Client: How can a helical minibinder hold on to bacterial thiol peroxidase, at a site where oily side chains lie among charged ones, mostly on loops? It has to cover the former without stranding the latter away from water.

The target is: MSQSGVITFKGNPMTLAGSDLSIGQAAPDFKLTYAHEGLQTLTLADLKGKPSILSIVPSLDTPTCATQTKTFNEQLGKLGDKINAVTVSRDLPFAQARFCGAENVSMRTASDYQTHEFGEAYGVEIEELKLLSRVVILLDSDGKVVYKQIVPEVTQEPDYDKALQALTDLVG

The starting binder is: GALEELLERYYRLFREQAREELGIEDEDELDELMEAVFSVVAFRALEEDDEEDIAKPQARFLRYAREWRRLRQ

Predicted complex (target, then binder):
Amino acid sequence: MSQSGVITFKGNPMTLAGSDLSIGQAAPDFKLTYAHEGLQTLTLADLKGKPSILSIVPSLDTPTCATQTKTFNEQLGKLGDKINAVTVSRDLPFAQARFCGAENVSMRTASDYQTHEFGEAYGVEIEELKLLSRVVILLDSDGKVVYKQIVPEVTQEPDYDKALQALTDLVG
Amino acid sequence: GALEELLERYYRLFREQAREELGIEDEDELDELMEAVFSVVAFRALEEDDEEDIAKPQARFLRYAREWRRLRQ
């Protein structure tokens, strides 16, 4: 399974692995890794109980990904404990922690570096680069997919206004 | 094409750098390292760096490789 014609990297056509994630479906399960007093696991079950936003990026160690993460970190902080906000990438967990420390980001980060299962299950892996694409996904409190924005050119920022509006509507 | 050729060049350079500078002798360990860190380092190099200047990509690779080795401890 693959998705052609959806994204480019610097104008070069790229291929997304897996299938298109449908609005309204139950989100696939996942196991992501994060650094907190050793390595820990984040799962879909950990997110259930409140709305979630997944800010998916190729790598935090780039200007565009850093901007996306810092923008969401600022805007989503206003919602506090009403939501789960997680940045997902394939950076090593230690690299994610280093970024957050250096950039004063309190938003949670989690990594698909180990198994690559998240990228396949959510249909967001760039096959040619073996990295996650730039995607914003919202889950309701039951873990259902209610919003998805795939950025067509990977080097460009997402439409923050649309994503944040969808999240506000979801939270109520 | 040109993008694939550049990625292949980075892969070979970084893999040899790990062998020479970090002393990783085991080919399976080199495979695991490259699987874990190559893509993020190459992505940054492709997005921002001049194709002819490999010094910054090599320095980033070494940093990531050391972080990877700490994960194994």

Consultant: Each variant is compared with the template, the best design so far. All binding verdicts rest on interfaces evaluated in predicted structures, so both are computed rather than measured.

Client: The binder's Glu67, in helix 3, touches target Ala95 and forms a salt bridge with target Arg98. Does E67D reduce affinity?

Consultant: No, predicted affinity is about the same, and the template stays. Asp67 keeps the bridge and meets target Leu92 and Phe94, so a shorter acid seems adequate.

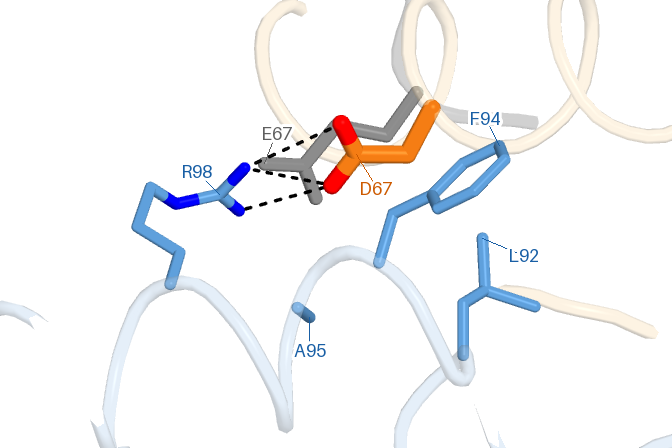
E67D beside target Leu92, Phe94, Ala95 and Arg98, with the old side chain gray, the new one orange and target residues blue. Dashes in these pictures mark polar contacts in a single prediction; the text counts only contacts that most of the models share.

Client: Binder Arg44 bridges to target Asp61 and touches Thr62, while binder Arg63 lies against the like-charged target Arg98. Could R44Y with R63Y cost some grip?

Consultant: Yes, the modelled grip loosens. Tyr63 hydrogen-bonds to Arg98, but Tyr44 only grazes Asp61, and binder Glu67 loses its bridge. The lost charge pairs probably outweigh the new bond.

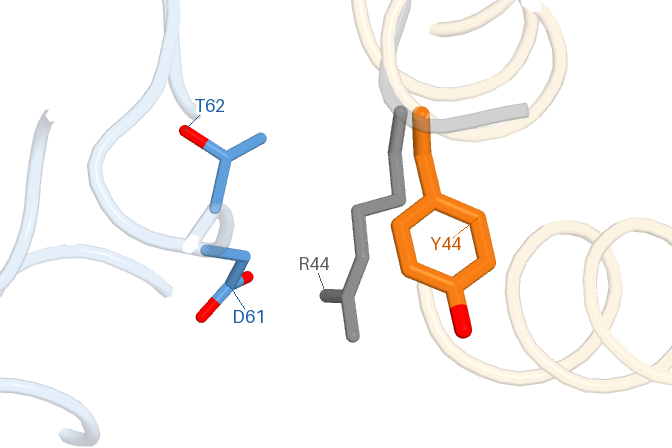
R44Y beside target Asp61 and Thr62.

Client: Binder Val40, in helix 2, rests against target Ser59 and Leu131. Can V40K be regarded as beneficial?

Consultant: No, it is predicted to be highly detrimental. Lys40 meets target Asp91 instead, and binder Val37 loses target Leu92. A long, charged chain probably fits this spot poorly.

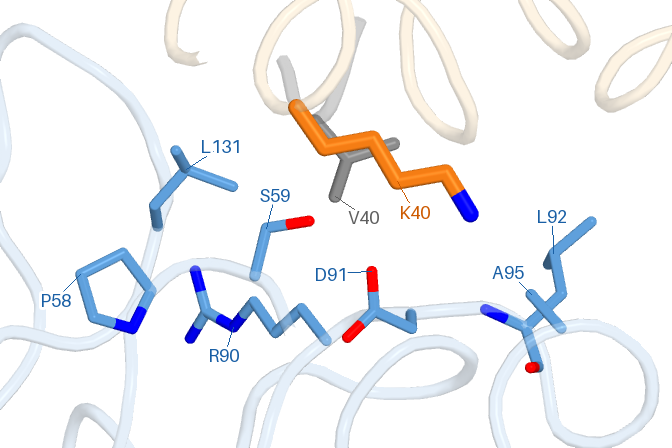
V40K among target Ser59, Asp91, Leu92 and Leu131.

Client: Binder Leu71 nestles among target Leu39, Leu92, Phe94 and Tyr113. In what direction, if any, would L71K move binding?

Consultant: Downward, in the prediction. Lys71 hydrogen-bonds to Tyr113 but gives up Leu92, suggesting that this oily patch prefers hydrocarbon to charge.

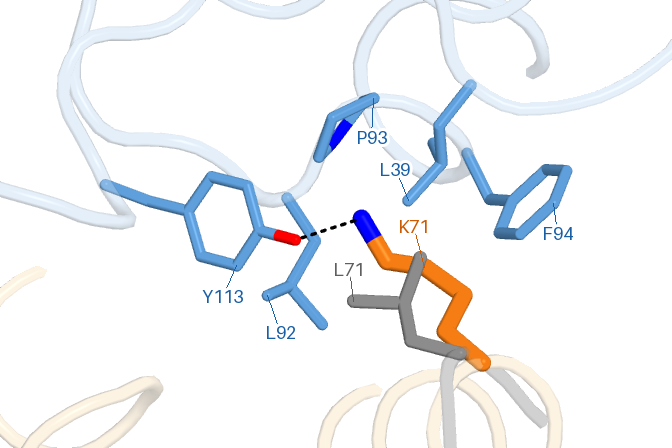
L71K among target Leu39, Leu92, Phe94 and Tyr113.

Client: Binder Val37 touches target Leu92, and binder Arg63 and Glu67 both meet target Arg98. Following V37L, R63W and E67D, how does binding compare with the template's?

Consultant: It is predicted to be far worse. Leu37 still touches Leu92, Trp63 lies against Arg98, and Asp67 keeps the bridge, so the contacts don't explain the drop.

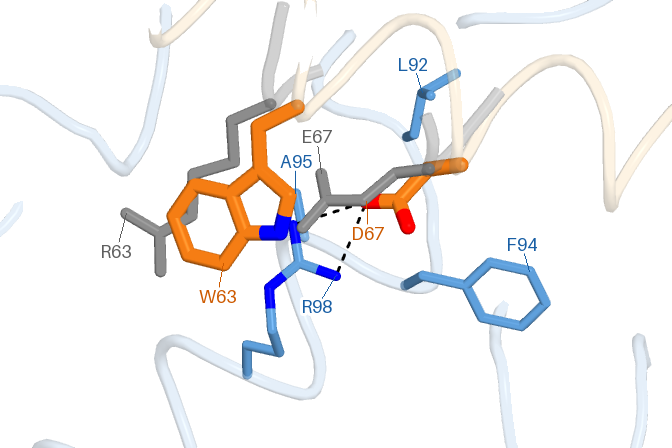
E67D and R63W near target Phe94, Ala95 and Arg98.

Client: Binder Glu35 has no steady partner, binder Leu46 meets target Phe9 and Lys10, and binder Arg70 touches target Phe94. Do E35D, L46K and R70F reduce affinity?

Consultant: Yes, computed affinity falls sharply. The old contacts persist and Asp35 brushes target His116, leaving the cause unclear. Placing a charge beside Phe9 and Lys10 may contribute.

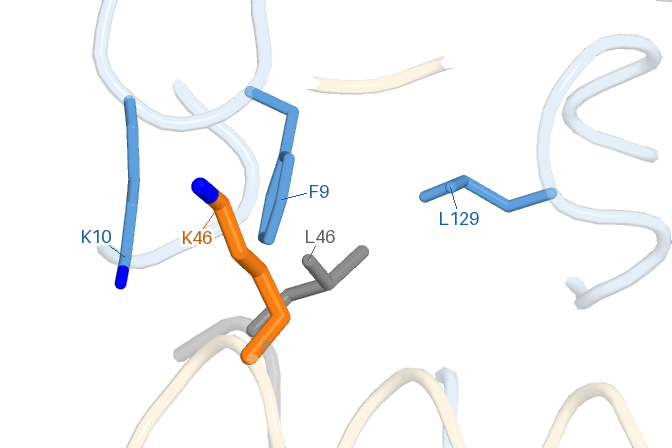
L46K beside target Phe9, Lys10 and Leu129.

Client: Binder Leu46 leans on target Phe9, and binder Tyr64 hydrogen-bonds to target Asp61. Could L46Q with Y64F cost some grip?

Consultant: Yes, the predicted grip loosens. Gln46 keeps its contacts, but Phe64 lacks the bonding hydroxyl, and binder Arg60 now pairs with Asp61. Either the lost bond or added polarity beside Phe9 could be responsible.

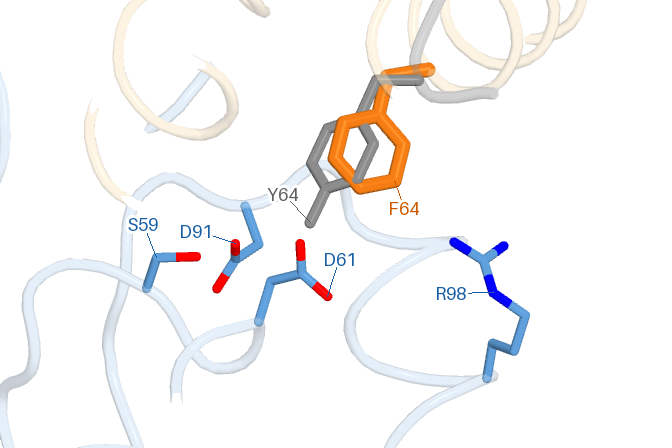
Y64F near target Ser59, Asp61 and Arg98.

Client: Binder Val37 and Leu71 share target Leu92 in the oily patch. Can V37L with L71K be considered beneficial?

Consultant: No, the pair is modelled as severely detrimental. Lys71 retains only target Phe94, and binder Arg63 and Arg70 lose contacts. L71K alone costs less, so the bulkier Leu37 seems to add harm despite still reaching Leu92.

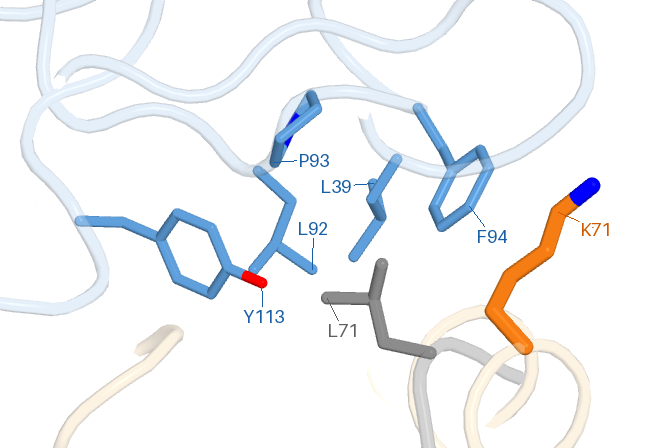
L71K near target Leu39, Leu92, Phe94 and Tyr113.

Client: Binder Leu3 grazes target Met14, binder Glu35 lacks a steady partner, and binder Glu47 skims target Phe9, Lys10 and nearby residues. Which way would L3I, E35R and E47V move binding?

Consultant: Upward, by prediction, and this variant becomes the template. Ile3 meets target Phe9 and Asn12, and Val47 also covers Phe9. Arg35 bonds to the target backbone at Gln114 and Thr115 and touches His116. These gains plausibly outweigh the loss of binder Arg44's salt bridge, though no single mutation can take the credit.

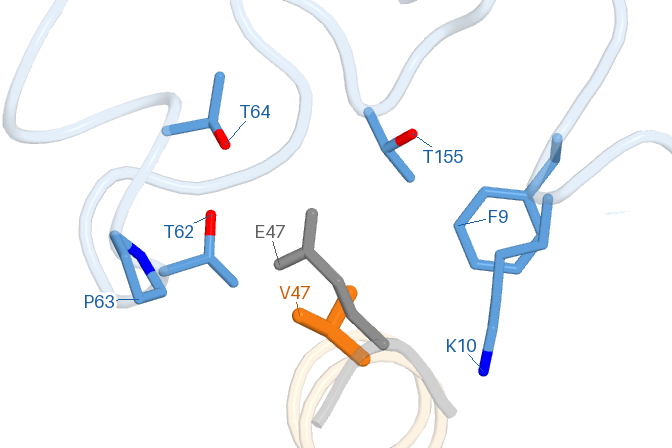
E47V near target Phe9, Lys10, Thr62 and Pro63.

Client: Binder Arg35 now holds that backbone, binder Glu67 pairs with target Arg98, and binder Arg70 touches target Phe94. Following R35Q, E67W and R70V, how does the binder compare?

Consultant: It is expected to bind worse. Gln35 keeps only the Gln114 bond, Trp67 trades the bridge for surface contact, and Val70 has no steady partner. Any of these losses might matter.

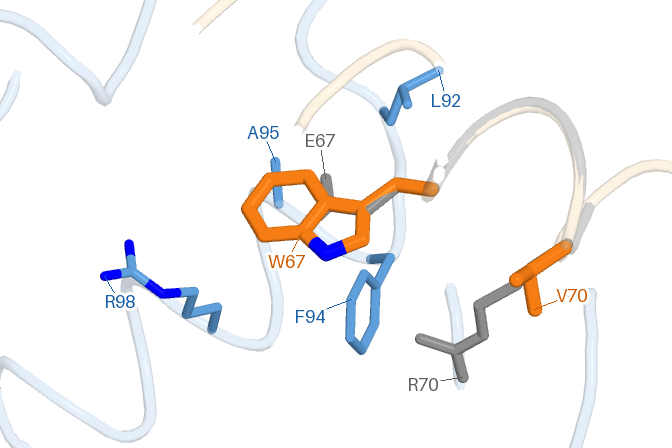
E67W and R70V near target Phe94, Ala95 and Arg98.

Client: Binder Ser39 bonds to the backbone of target Leu129 and touches Lys130 and Leu131 on that loop. Does S39P reduce affinity?

Consultant: No, it raises predicted affinity and joins the template. Pro39 loses the bond but stays against the loop, while binder Arg35 gains a backbone hydrogen bond with target His116. Proline often disrupts helices, but here it may settle helix 2 into a useful shape.

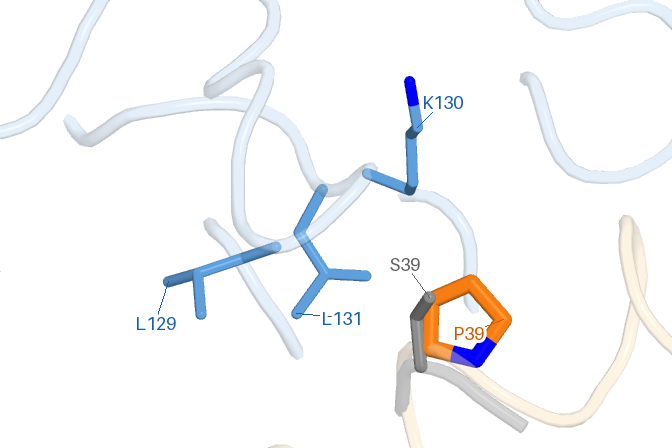
S39P beside target Leu129, Lys130 and Leu131.

Client: Binder Glu4, in helix 1, sits near the like-charged target Glu128. Could E4A cost some grip?

Consultant: No, the modelled grip stays about as before, and the template keeps Glu4. Ala4 makes no steady contact, and the repulsion it removes is probably minor.

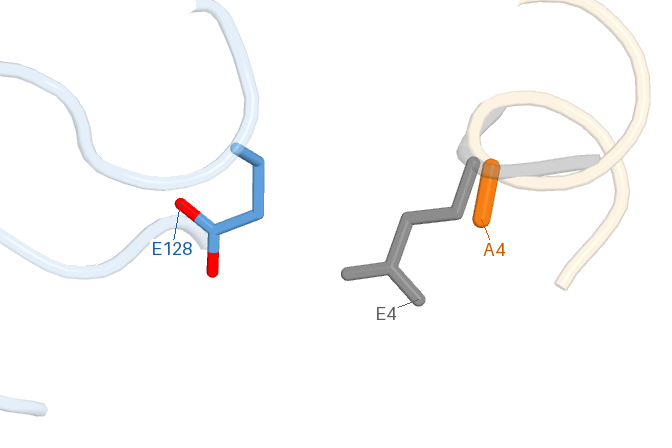
E4A near target Glu128.

Client: Binder Ala36 only brushes target Arg90, Leu92 and Tyr113, while binder Tyr64 bonds to target Asp61. Can A36E with Y64H be regarded as beneficial?

Consultant: Yes, the pair is predicted to help, and both carry forward. Glu36 reaches target Tyr113 and Gln114, while His64 merely skims Asp61. Binder Arg44 regains its bridge, and binder Arg70 and Leu71 pick up target Phe94 and Pro93, respectively. The gain may reflect better seating overall.

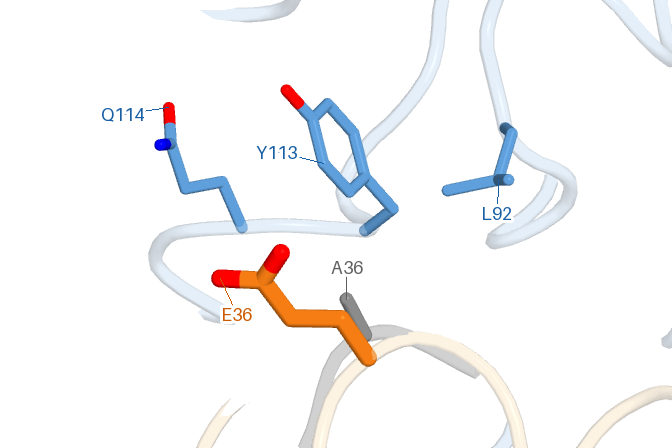
A36E beside target Leu92, Tyr113 and Gln114.

Client: Binder Glu67 pairs with target Arg98, and binder Leu71 fills the oily patch. In what direction would E67K with L71N move binding?

Consultant: Steeply downward, as computed. Both new side chains touch only target Phe94. Reversing the charge and uncovering the patch could each be costly.

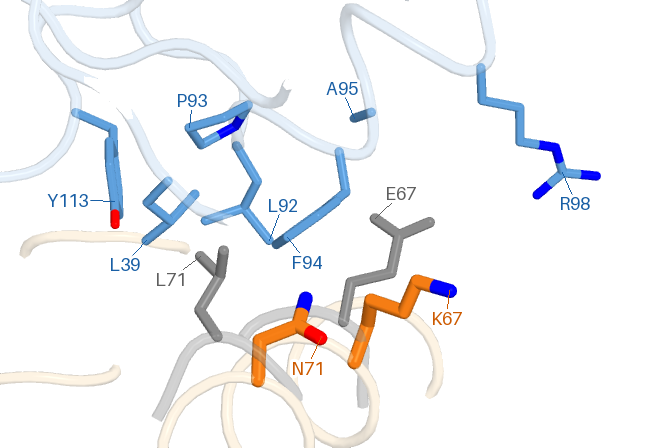
L71N and E67K near target Leu92, Phe94, Arg98 and Tyr113.

Client: Binder Arg35, Arg44 and Glu67 engage target Gln114, Asp61 and Arg98, respectively. Following R35Q, R44K and E67D, how does the binder compare?

Consultant: It is predicted to bind worse than the template. Those polar links all survive, and binder Leu71 slips off target Pro93, which at most partly explains the decline.

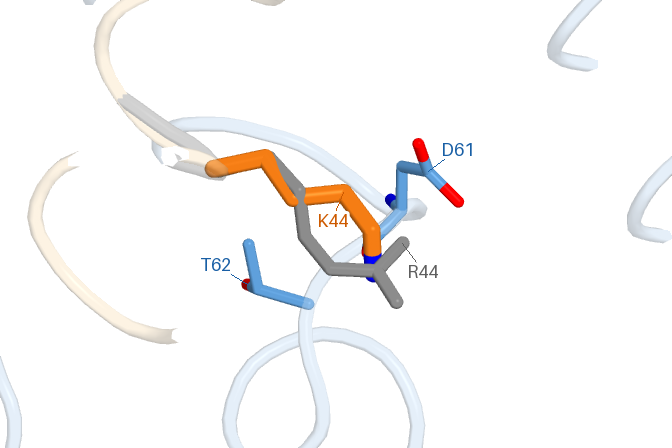
R44K beside target Asp61 and Thr62.

Client: Binder Pro39 touches target Lys130 and Leu131, binder Phe43 sits among target Phe9, Pro58, Thr62, Leu129, Leu131 and Val154, and binder Leu71 covers the oily patch. Do P39V, F43Y and L71P reduce affinity?

Consultant: Yes, predicted affinity drops greatly. Val39 loses Lys130, Tyr43 loses Val154, and Pro71 hardly reaches target Phe94. Proline may distort helix 3 and a hydroxyl may suit the pocket poorly, but the effects cannot be separated.

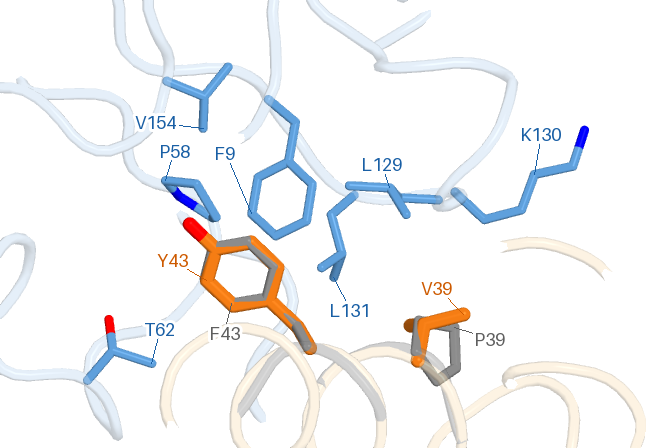
F43Y and P39V among target Phe9, Pro58, Lys130, Leu131 and Val154.

Client: Which design comes out best overall?

Consultant: The one carrying L3I, E35R, A36E, S39P, E47V and Y64H. It is predicted to bind far better than the start, with a confidently modelled interface.

Its sequence is: GAIEELLERYYRLFREQAREELGIEDEDELDELMREVFPVVAFRALVEDDEEDIAKPQARFLRHAREWRRLRQ

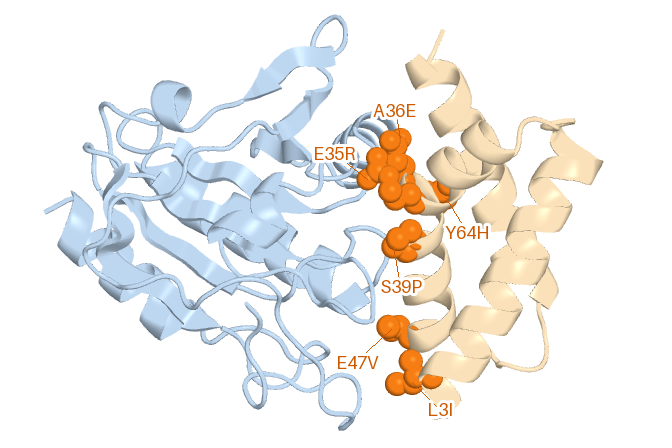
The final complex, with the target pale blue, the binder pale orange and side chains that differ from the start as orange spheres.

Client: So what does this target want from a binder?

Consultant: The predictions favor hydrophobic cover in two regions. Binder Phe43, Ile3, Leu46 and Val47 gather around target Phe9, while binder Leu71, Val37 and Trp68 cover the patch around target Leu92. Between them, compact side chains are favored, namely the binder's Pro39 and Val40.

They also favor polar partners around these regions: binder Arg44 for target Asp61, an acid at binder position 67 for target Arg98, and binder Arg35 and Glu36 near target Gln114. Those preferences are less certain, because they come mostly from combined mutations.

The clearest thing to avoid is lysine at binder position 40 or 71. Variants that enlarge Val37, make position 46 polar or remove the acid at 67 also have weaker predicted binding, though always alongside other mutations.